# Redesigning a nanobody against thioredoxin

The target is thioredoxin from Bacteroidota: MTQVTDSNYKEILSANAVCMFDFSATWCGPCKKLAPIVEEVAKEYEGRAFVGKVDVDDSPEFTDLVGVRNVPTVVFYKNGELQADRLIGASDKSALTAKLNALL

The starting nanobody, numbered sequentially along its chain: QVQLQESGGGLVQAGGSLRLSCAASGSLSPTLPRGWYRQAPGKQRELVAVIGKRATYYADSVKGRFTISRDNAKNTVYLQMDSLRPEDTAVYYCNALDLGPNPREYWGQGTQVTVSS

A model of the two together, with the target as the first chain:
Amino acid sequence: MTQVTDSNYKEILSANAVCMFDFSATWCGPCKKLAPIVEEVAKEYEGRAFVGKVDVDDSPEFTDLVGVRNVPTVVFYKNGELQADRLIGASDKSALTAKLNALL
Amino acid sequence: QVQLQESGGGLVQAGGSLRLSCAASGSLSPTLPRGWYRQAPGKQRELVAVIGKRATYYADSVKGRFTISRDNAKNTVYLQMDSLRPEDTAVYYCNALDLGPNPREYWGQGTQVTVSS
């Protein structure tokens, strides 16, 4: 699964109509539990949506731009625009896929 | 050596508030992740909140009622606990996570919080 950073997020947003970003931290146990679920979604939606992970400590610019203050937080973009709906805290696969399907 | 010391526990009525403090001594970096855990009698220790450099985590059971914060100049983290419930009764422990090449966890001794109905 692709690591999204301050150096590449603009390119990713411009190249992909629908994006899902998992904002996480290495100190965050619930983030570690969510990561394999996000990886499954990334594989399932390959070619239809971009799915990637952001480390909030390593990518402060993108984290601040999106306004993430709590981890884990999953956010969505469509056509370069940040979507108002986001998932804060623990999520299951069906919650993630429902949000993605609504944007496709 | 690094030592963490909690303070601010006590007895409080349901609906009341307490503020816990966790001061670090020794050469602990003030930017390391710091957390609060709690353990009620007969239960396993559970995560309450963590504060990193840019983000926090809160357990669902405390969201909206508890706030973690820190004062880097004092190398101290706080847990402001509002709208306390009897279910919040536990020994509260703070920790720090050194996630470098040799990962280490540092733990305090704990402070008792008792919420009466």

All structures here are modeled, and every effect on binding is a prediction rather than a measurement.

## K53Y/Y57V

Will the target be bound less tightly after K53Y/Y57V?

Prediction: Yes, far less tightly.

In the starting design, our first lead, the binder's CDR2 loop grazes target D57 with K53 and rests Y57 against target P30. The variant has no reliable modeled position on the target, and either change could be responsible.

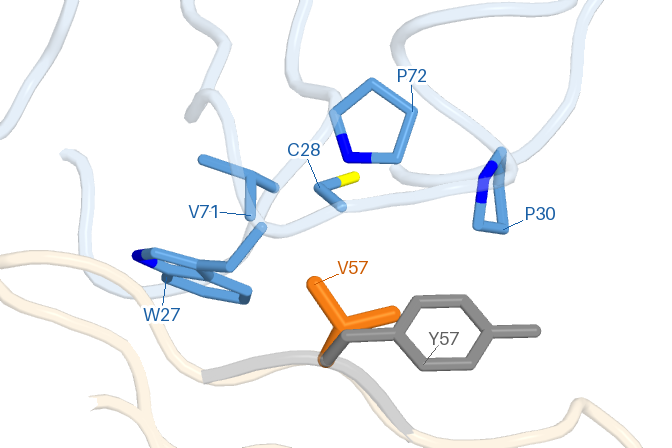
Y57V overlaid on the earlier pose near target W27, C28, P30 and V71, with the old side chain gray, the new one orange and target residues blue. Each close-up shows one of several predicted models, with close polar atoms joined by dashes; the discussion ignores those that don't recur across predictions.

## A55L/T56V/Y57I

Which direction does binding move with A55L/T56V/Y57I?

Prediction: Sharply downward.

Binder A55 nestles against target W27 and V71. Its neighbor T56 makes backbone-to-backbone hydrogen bonds with target R69 and V71, plus a hydrogen bond to N70. With three consecutive CDR2 residues replaced, no dependable complex emerges, and no single change can be blamed.

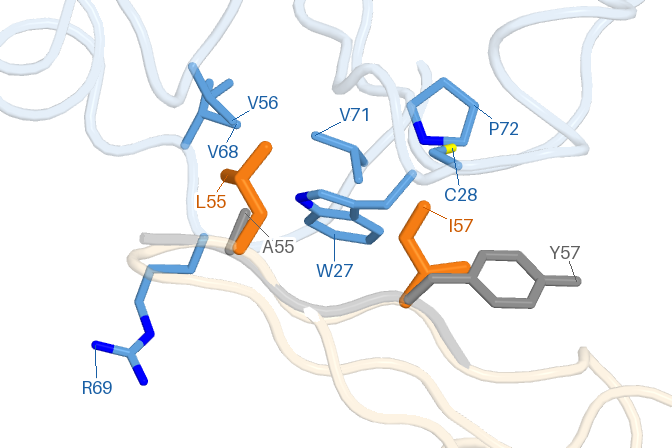
A55L and Y57I overlaid on the earlier pose near target W27, V56 and V71.

## Y57V

Is Y57V by itself worth making?

Prediction: Probably, yes. Binding is expected to improve.

Where tyrosine lay against target P30, valine reaches W27, C28, P30 and V71. The compact side chain may let the loop settle closer to this nonpolar patch. Elsewhere, binder L47 now meets target P30, and binder K63 hydrogen bonds to the backbone of target I88.

This variant becomes the current lead, and it points to K53Y as the harmful half of the first pair.

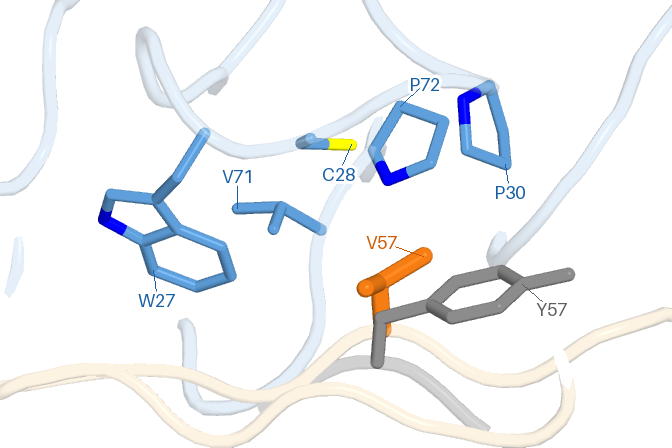
Y57V beside target W27, C28, P30 and V71.

## P33G

Does P33G leave binding unchanged?

Prediction: No, binding drops steeply.

P33, in the binder's CDR1, lies against target W27. With glycine, the binder cannot be placed with confidence. Proline offers both a nonpolar ring and a stiff backbone, and losing either could matter.

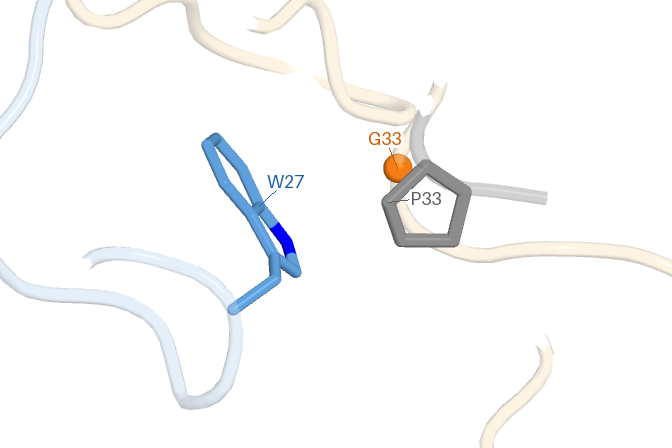
P33G next to target W27.

## G52P/L99N

Is G52P/L99N likely to make the binder stickier toward the target?

Prediction: No, likely much less sticky.

Binder G52 brushes target W27, while L99 in CDR3 presses against it. The variant finds no clear binding mode. Proline could distort CDR2, or polar asparagine could be a poor partner for the tryptophan ring.

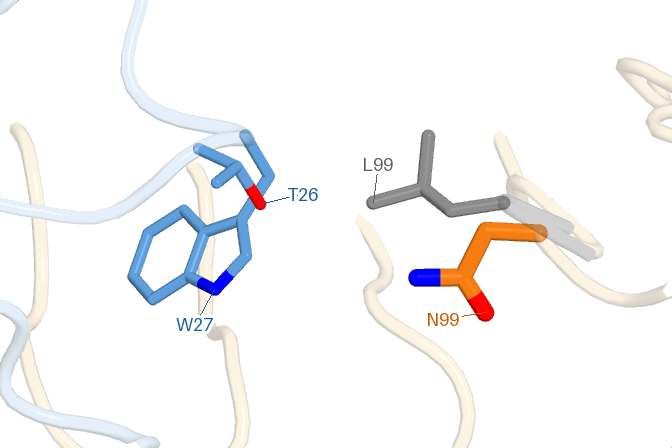
L99N overlaid on the earlier pose near target T26 and W27.

## R54K/A55G/L99F

Would the R54K/A55G/L99F variant bind less well than the current lead?

Prediction: Yes, far less well.

In the lead, binder R54 leans on target P60, A55 on W27 and V71, and L99 on W27. The changes preserve a positive charge at 54 and a hydrophobic residue at 99, yet the modeled complex becomes unreliable. Their separate effects are unknown.

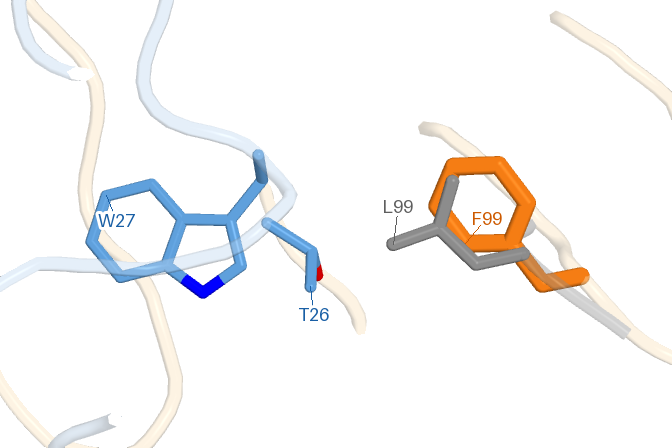
L99F overlaid on the earlier pose near target T26 and W27.

## P33Y

Will the target be bound less tightly after P33Y?

Prediction: Yes, much less tightly.

An aromatic ring could in principle stack on target W27, but replacing the binder's proline with tyrosine leaves no convincing complex. With both smaller and larger residues faring badly, proline's particular shape seems to matter.

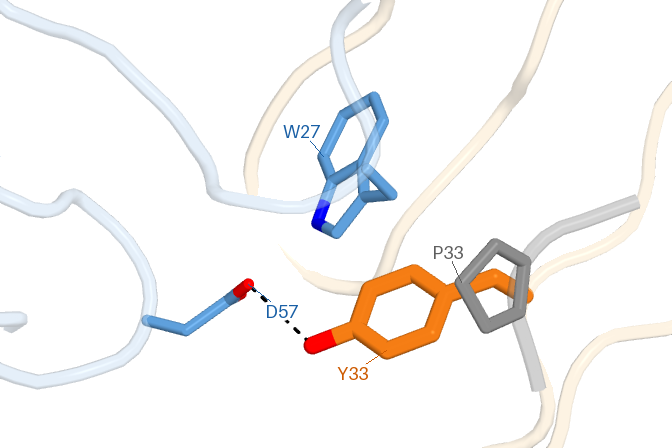
P33Y near target W27 and D57.

## G52K

Which direction does binding move with G52K?

Prediction: Downward, by a wide margin.

Lysine replaces the binder glycine that skims target W27, and the binder's placement becomes uncertain. There may be no room for a side chain in this arrangement, or the loop may need glycine's backbone freedom.

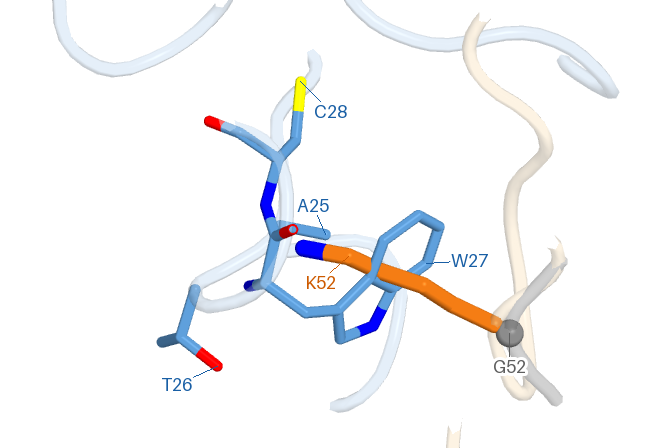
G52K overlaid on the earlier pose near target T26, W27 and C28.

## P33F

Would P33F be worthwhile for the binder?

Prediction: Probably not; binding is expected to fall sharply.

Phenylalanine also offers no credible replacement for the binder proline's contact with target W27. It lacks tyrosine's hydroxyl, so that polar group is unlikely to be the whole problem with P33Y.

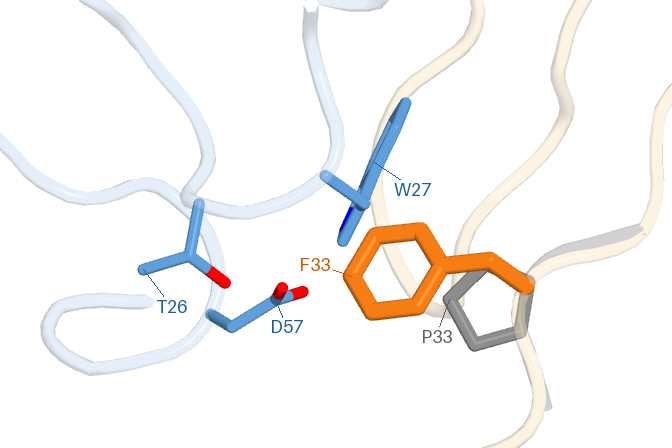
P33F overlaid on the earlier pose near target T26, W27 and D57.

## T56L/N102S

Does T56L/N102S leave binding unchanged?

Prediction: No, binding goes up.

Binder L56 keeps the backbone hydrogen bonds to target R69 and V71, and trades threonine's hydrogen bond with N70 for packing against it. Binder residue 102 has no lasting target contact before or after. That makes T56L the more plausible contributor, although neither change is tested alone. Both carry forward into the new lead.

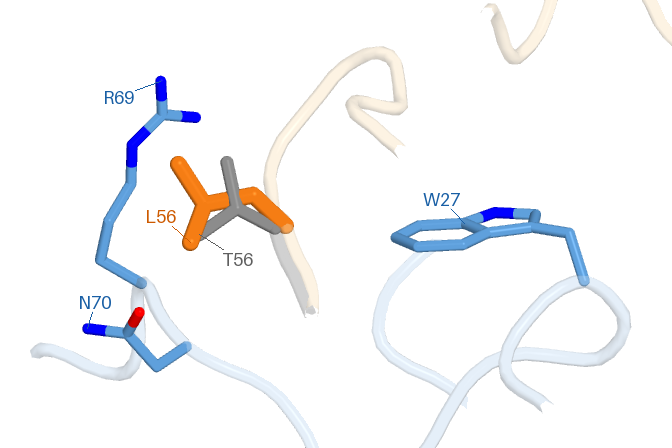
T56L beside target W27, R69 and N70.

## G52A/R54D/L99M

Is G52A/R54D/L99M likely to make the binder stickier?

Prediction: No, likely far less sticky.

The changes affect binder G52 and L99, both beside target W27, and R54, against target P60. No trustworthy complex results. Aspartate brings negative charge toward target D57 and D64, which could repel it, but the other changes may be just as costly.

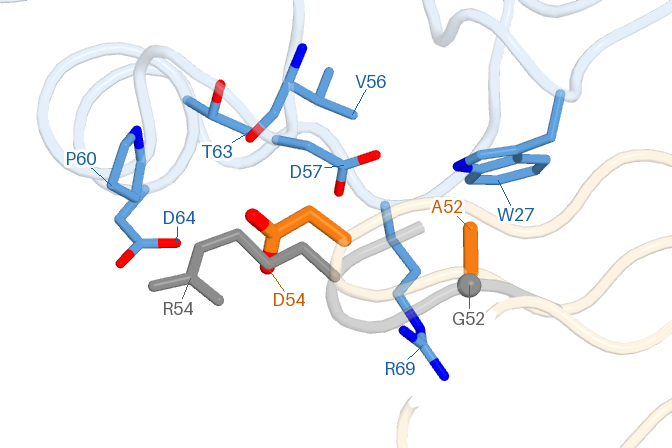
R54D and G52A overlaid on the earlier pose near target W27, D57, P60 and D64.

## P33A/G52R/V57A

Would the P33A/G52R/V57A variant bind less well than the current lead?

Prediction: Yes, much less well.

The binder docks differently. Its R52 forms a salt bridge with target D57, hydrogen bonds to the backbone of target V56, and lies against V56, D57 and P60. Meanwhile, binder A33 loses hold of target W27, and binder A57 leaves the W27 patch for target P60 and E61. The new polar contacts apparently cannot make up for the lost nonpolar fit.

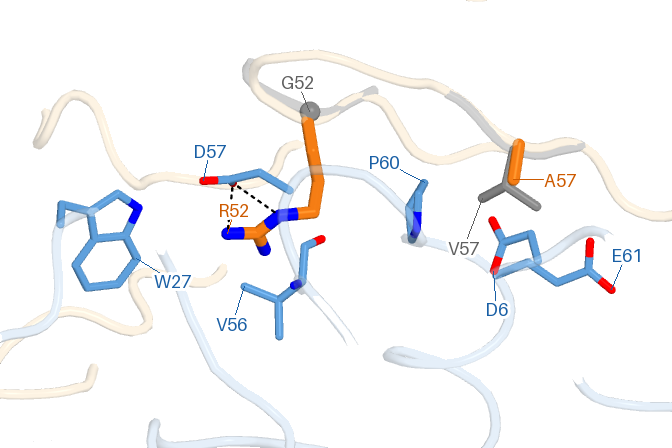
V57A and G52R, with the old binder overlaid on the new pose, near target W27, D57, P60 and E61.

## A55Q

Will the target be bound less tightly after A55Q?

Prediction: Yes, far less tightly.

Glutamine puts a longer, polar side chain where the binder's alanine meets target W27 and V71. In this lead, the change leaves no well-defined complex, so there are no new contacts to explain the loss.

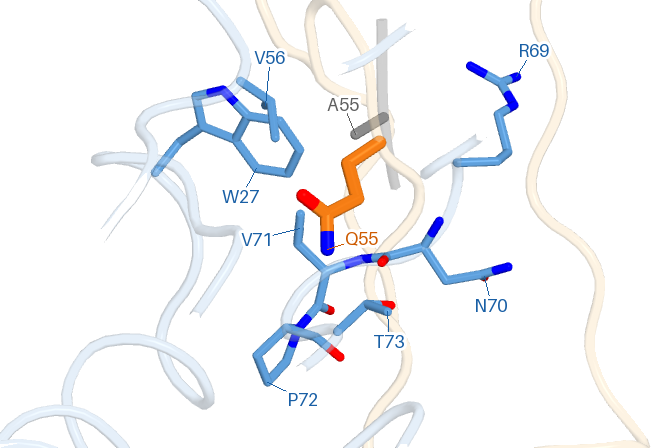
A55Q overlaid on the earlier pose near target W27, V56, R69 and V71.

## G52W/Y58R

Which direction does binding move with G52W/Y58R?

Prediction: Steeply downward.

Binder G52 and Y58 only graze target W27 and N70, respectively, yet replacing them leaves the docking unresolved. Crowding by tryptophan would fit the other results at 52, though Y58R may contribute.

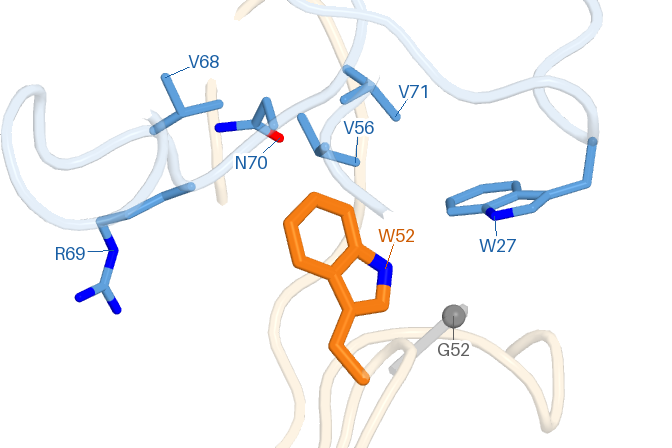
G52W near target W27, V56, R69 and V71.

## A55Q/L56F/L97K

Is A55Q/L56F/L97K worth making?

Prediction: Probably, yes. A gain in binding is expected.

Binder Q55 keeps alanine's contacts with target W27 and V71, adds V56 and R69, and hydrogen bonds to the backbone of V68. Binder F56 retains its backbone bonds and now lies against target R69 as well as N70. In CDR3, K97 rests on target W27, which leucine only brushed, plausibly using the nonpolar stretch of its side chain. Binder R54 gives up its packing on target P60.

Since A55Q alone is predicted to hurt badly, glutamine seems to need one or both companions. All three carry forward into the new lead.

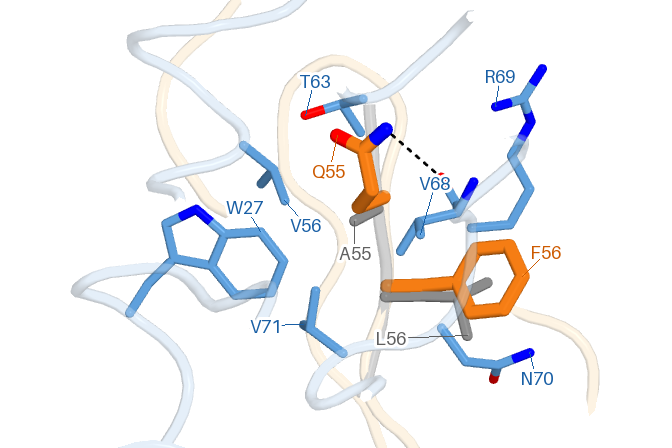
A55Q and L56F among target W27, V56, V68, R69, N70 and V71.

## Q55I

Does Q55I leave binding unchanged?

Prediction: No, binding falls a long way.

Binder I55 still touches target W27, V56, R69 and V71, and adds N70. But it cannot hydrogen bond to the backbone of target V68, and binder L47 loses contact with target P30. The polar tip of glutamine, or its unbranched shape, seems more valuable here than extra hydrophobicity.

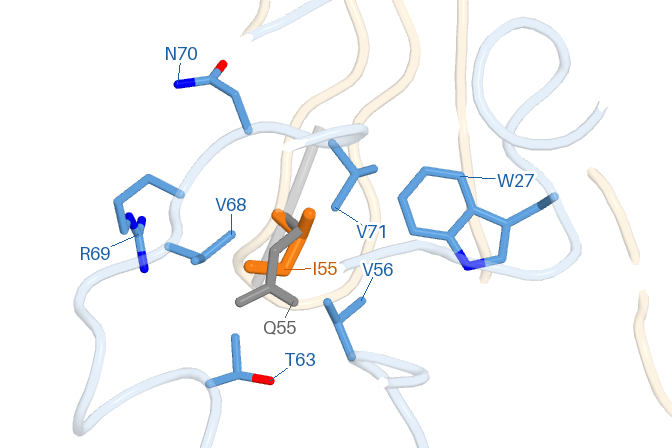
Q55I among target W27, V56, V68, R69, N70 and V71.

## P33L/R54K/L99A

Is P33L/R54K/L99A likely to make the binder stickier?

Prediction: No, likely much less sticky.

In the current lead, binder P33 and L99 both lie against target W27, and R54 forms a salt bridge with target D64. The variant has no secure placement. Disturbing the cover over W27 is a plausible cause, though lysine may also substitute poorly for arginine.

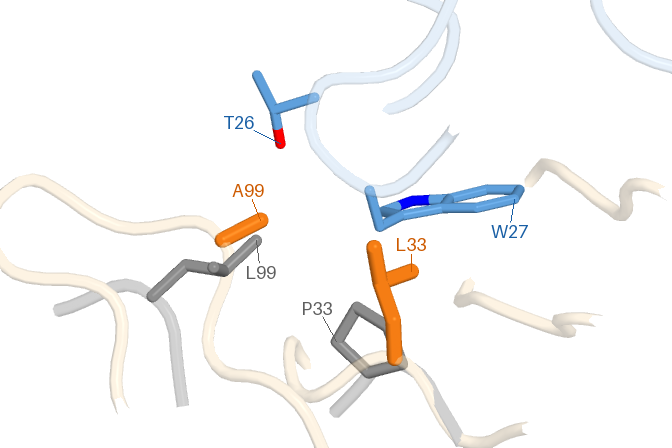
L99A and P33L overlaid on the earlier pose near target T26 and W27.

## P101G

Would the P101G variant bind less well than the current lead?

Prediction: No, about as well.

Neither proline nor glycine at this CDR3 position makes a stable contact with the target, which probably explains the indifference. The lead keeps P101.

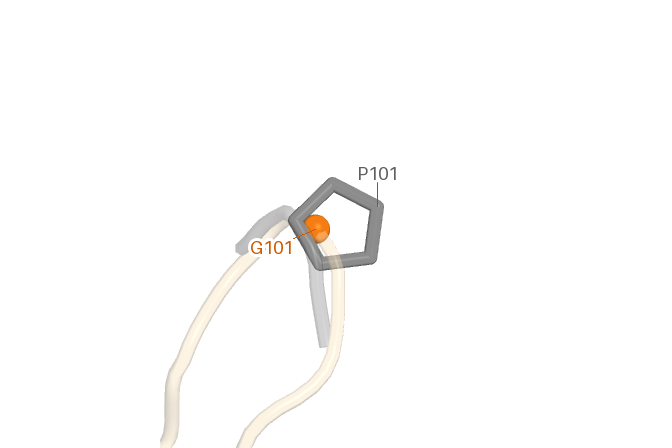
P101G, with no target residue close enough to be drawn.

## The final design

The best design is the lead from A55Q/L56F/L97K: QVQLQESGGGLVQAGGSLRLSCAASGSLSPTLPRGWYRQAPGKQRELVAVIGKRQFVYADSVKGRFTISRDNAKNTVYLQMDSLRPEDTAVYYCNAKDLGPSPREYWGQGTQVTVSS

Relative to the start, it carries A55Q/T56F/Y57V/L97K/N102S. It is predicted to bind far better, with a confidently modeled interface.

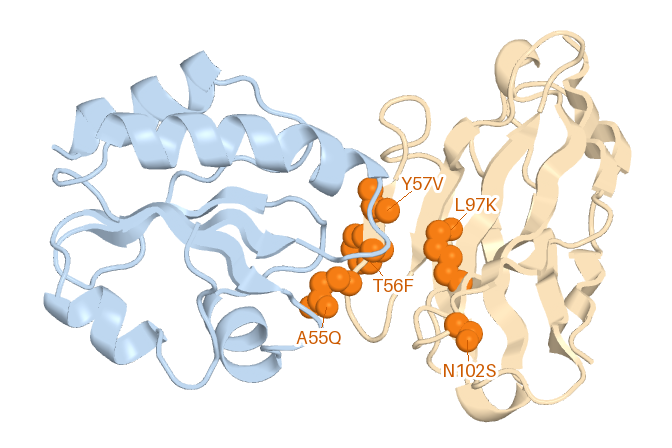
The final complex, with the target pale blue, the binder pale orange and side chains that differ from the start as orange spheres.

## What this target wants from a binder

The predictions favor surrounding target W27 with closely fitting carbon surfaces, supplied by binder P33, V50, Q55, V57, K97 and L99. Compact valine at 57 also covers target C28 and P30, with framework L47 helping at P30.

Along the target's V68 to V71 loop, they favor backbone hydrogen bonds from binder position 56, with a large nonpolar side chain there. Glutamine at 55 adds a bond to the target's V68 backbone, but is favored only in the design that also has F56 and K97. Binder R54 supplies a positive partner for target D64.

The predictions argue against replacing binder P33 or G52, and against K53Y or Q55I. Every variant altering binder R54 or L99 also fares badly, though always alongside other changes, so the case for keeping those two is less direct.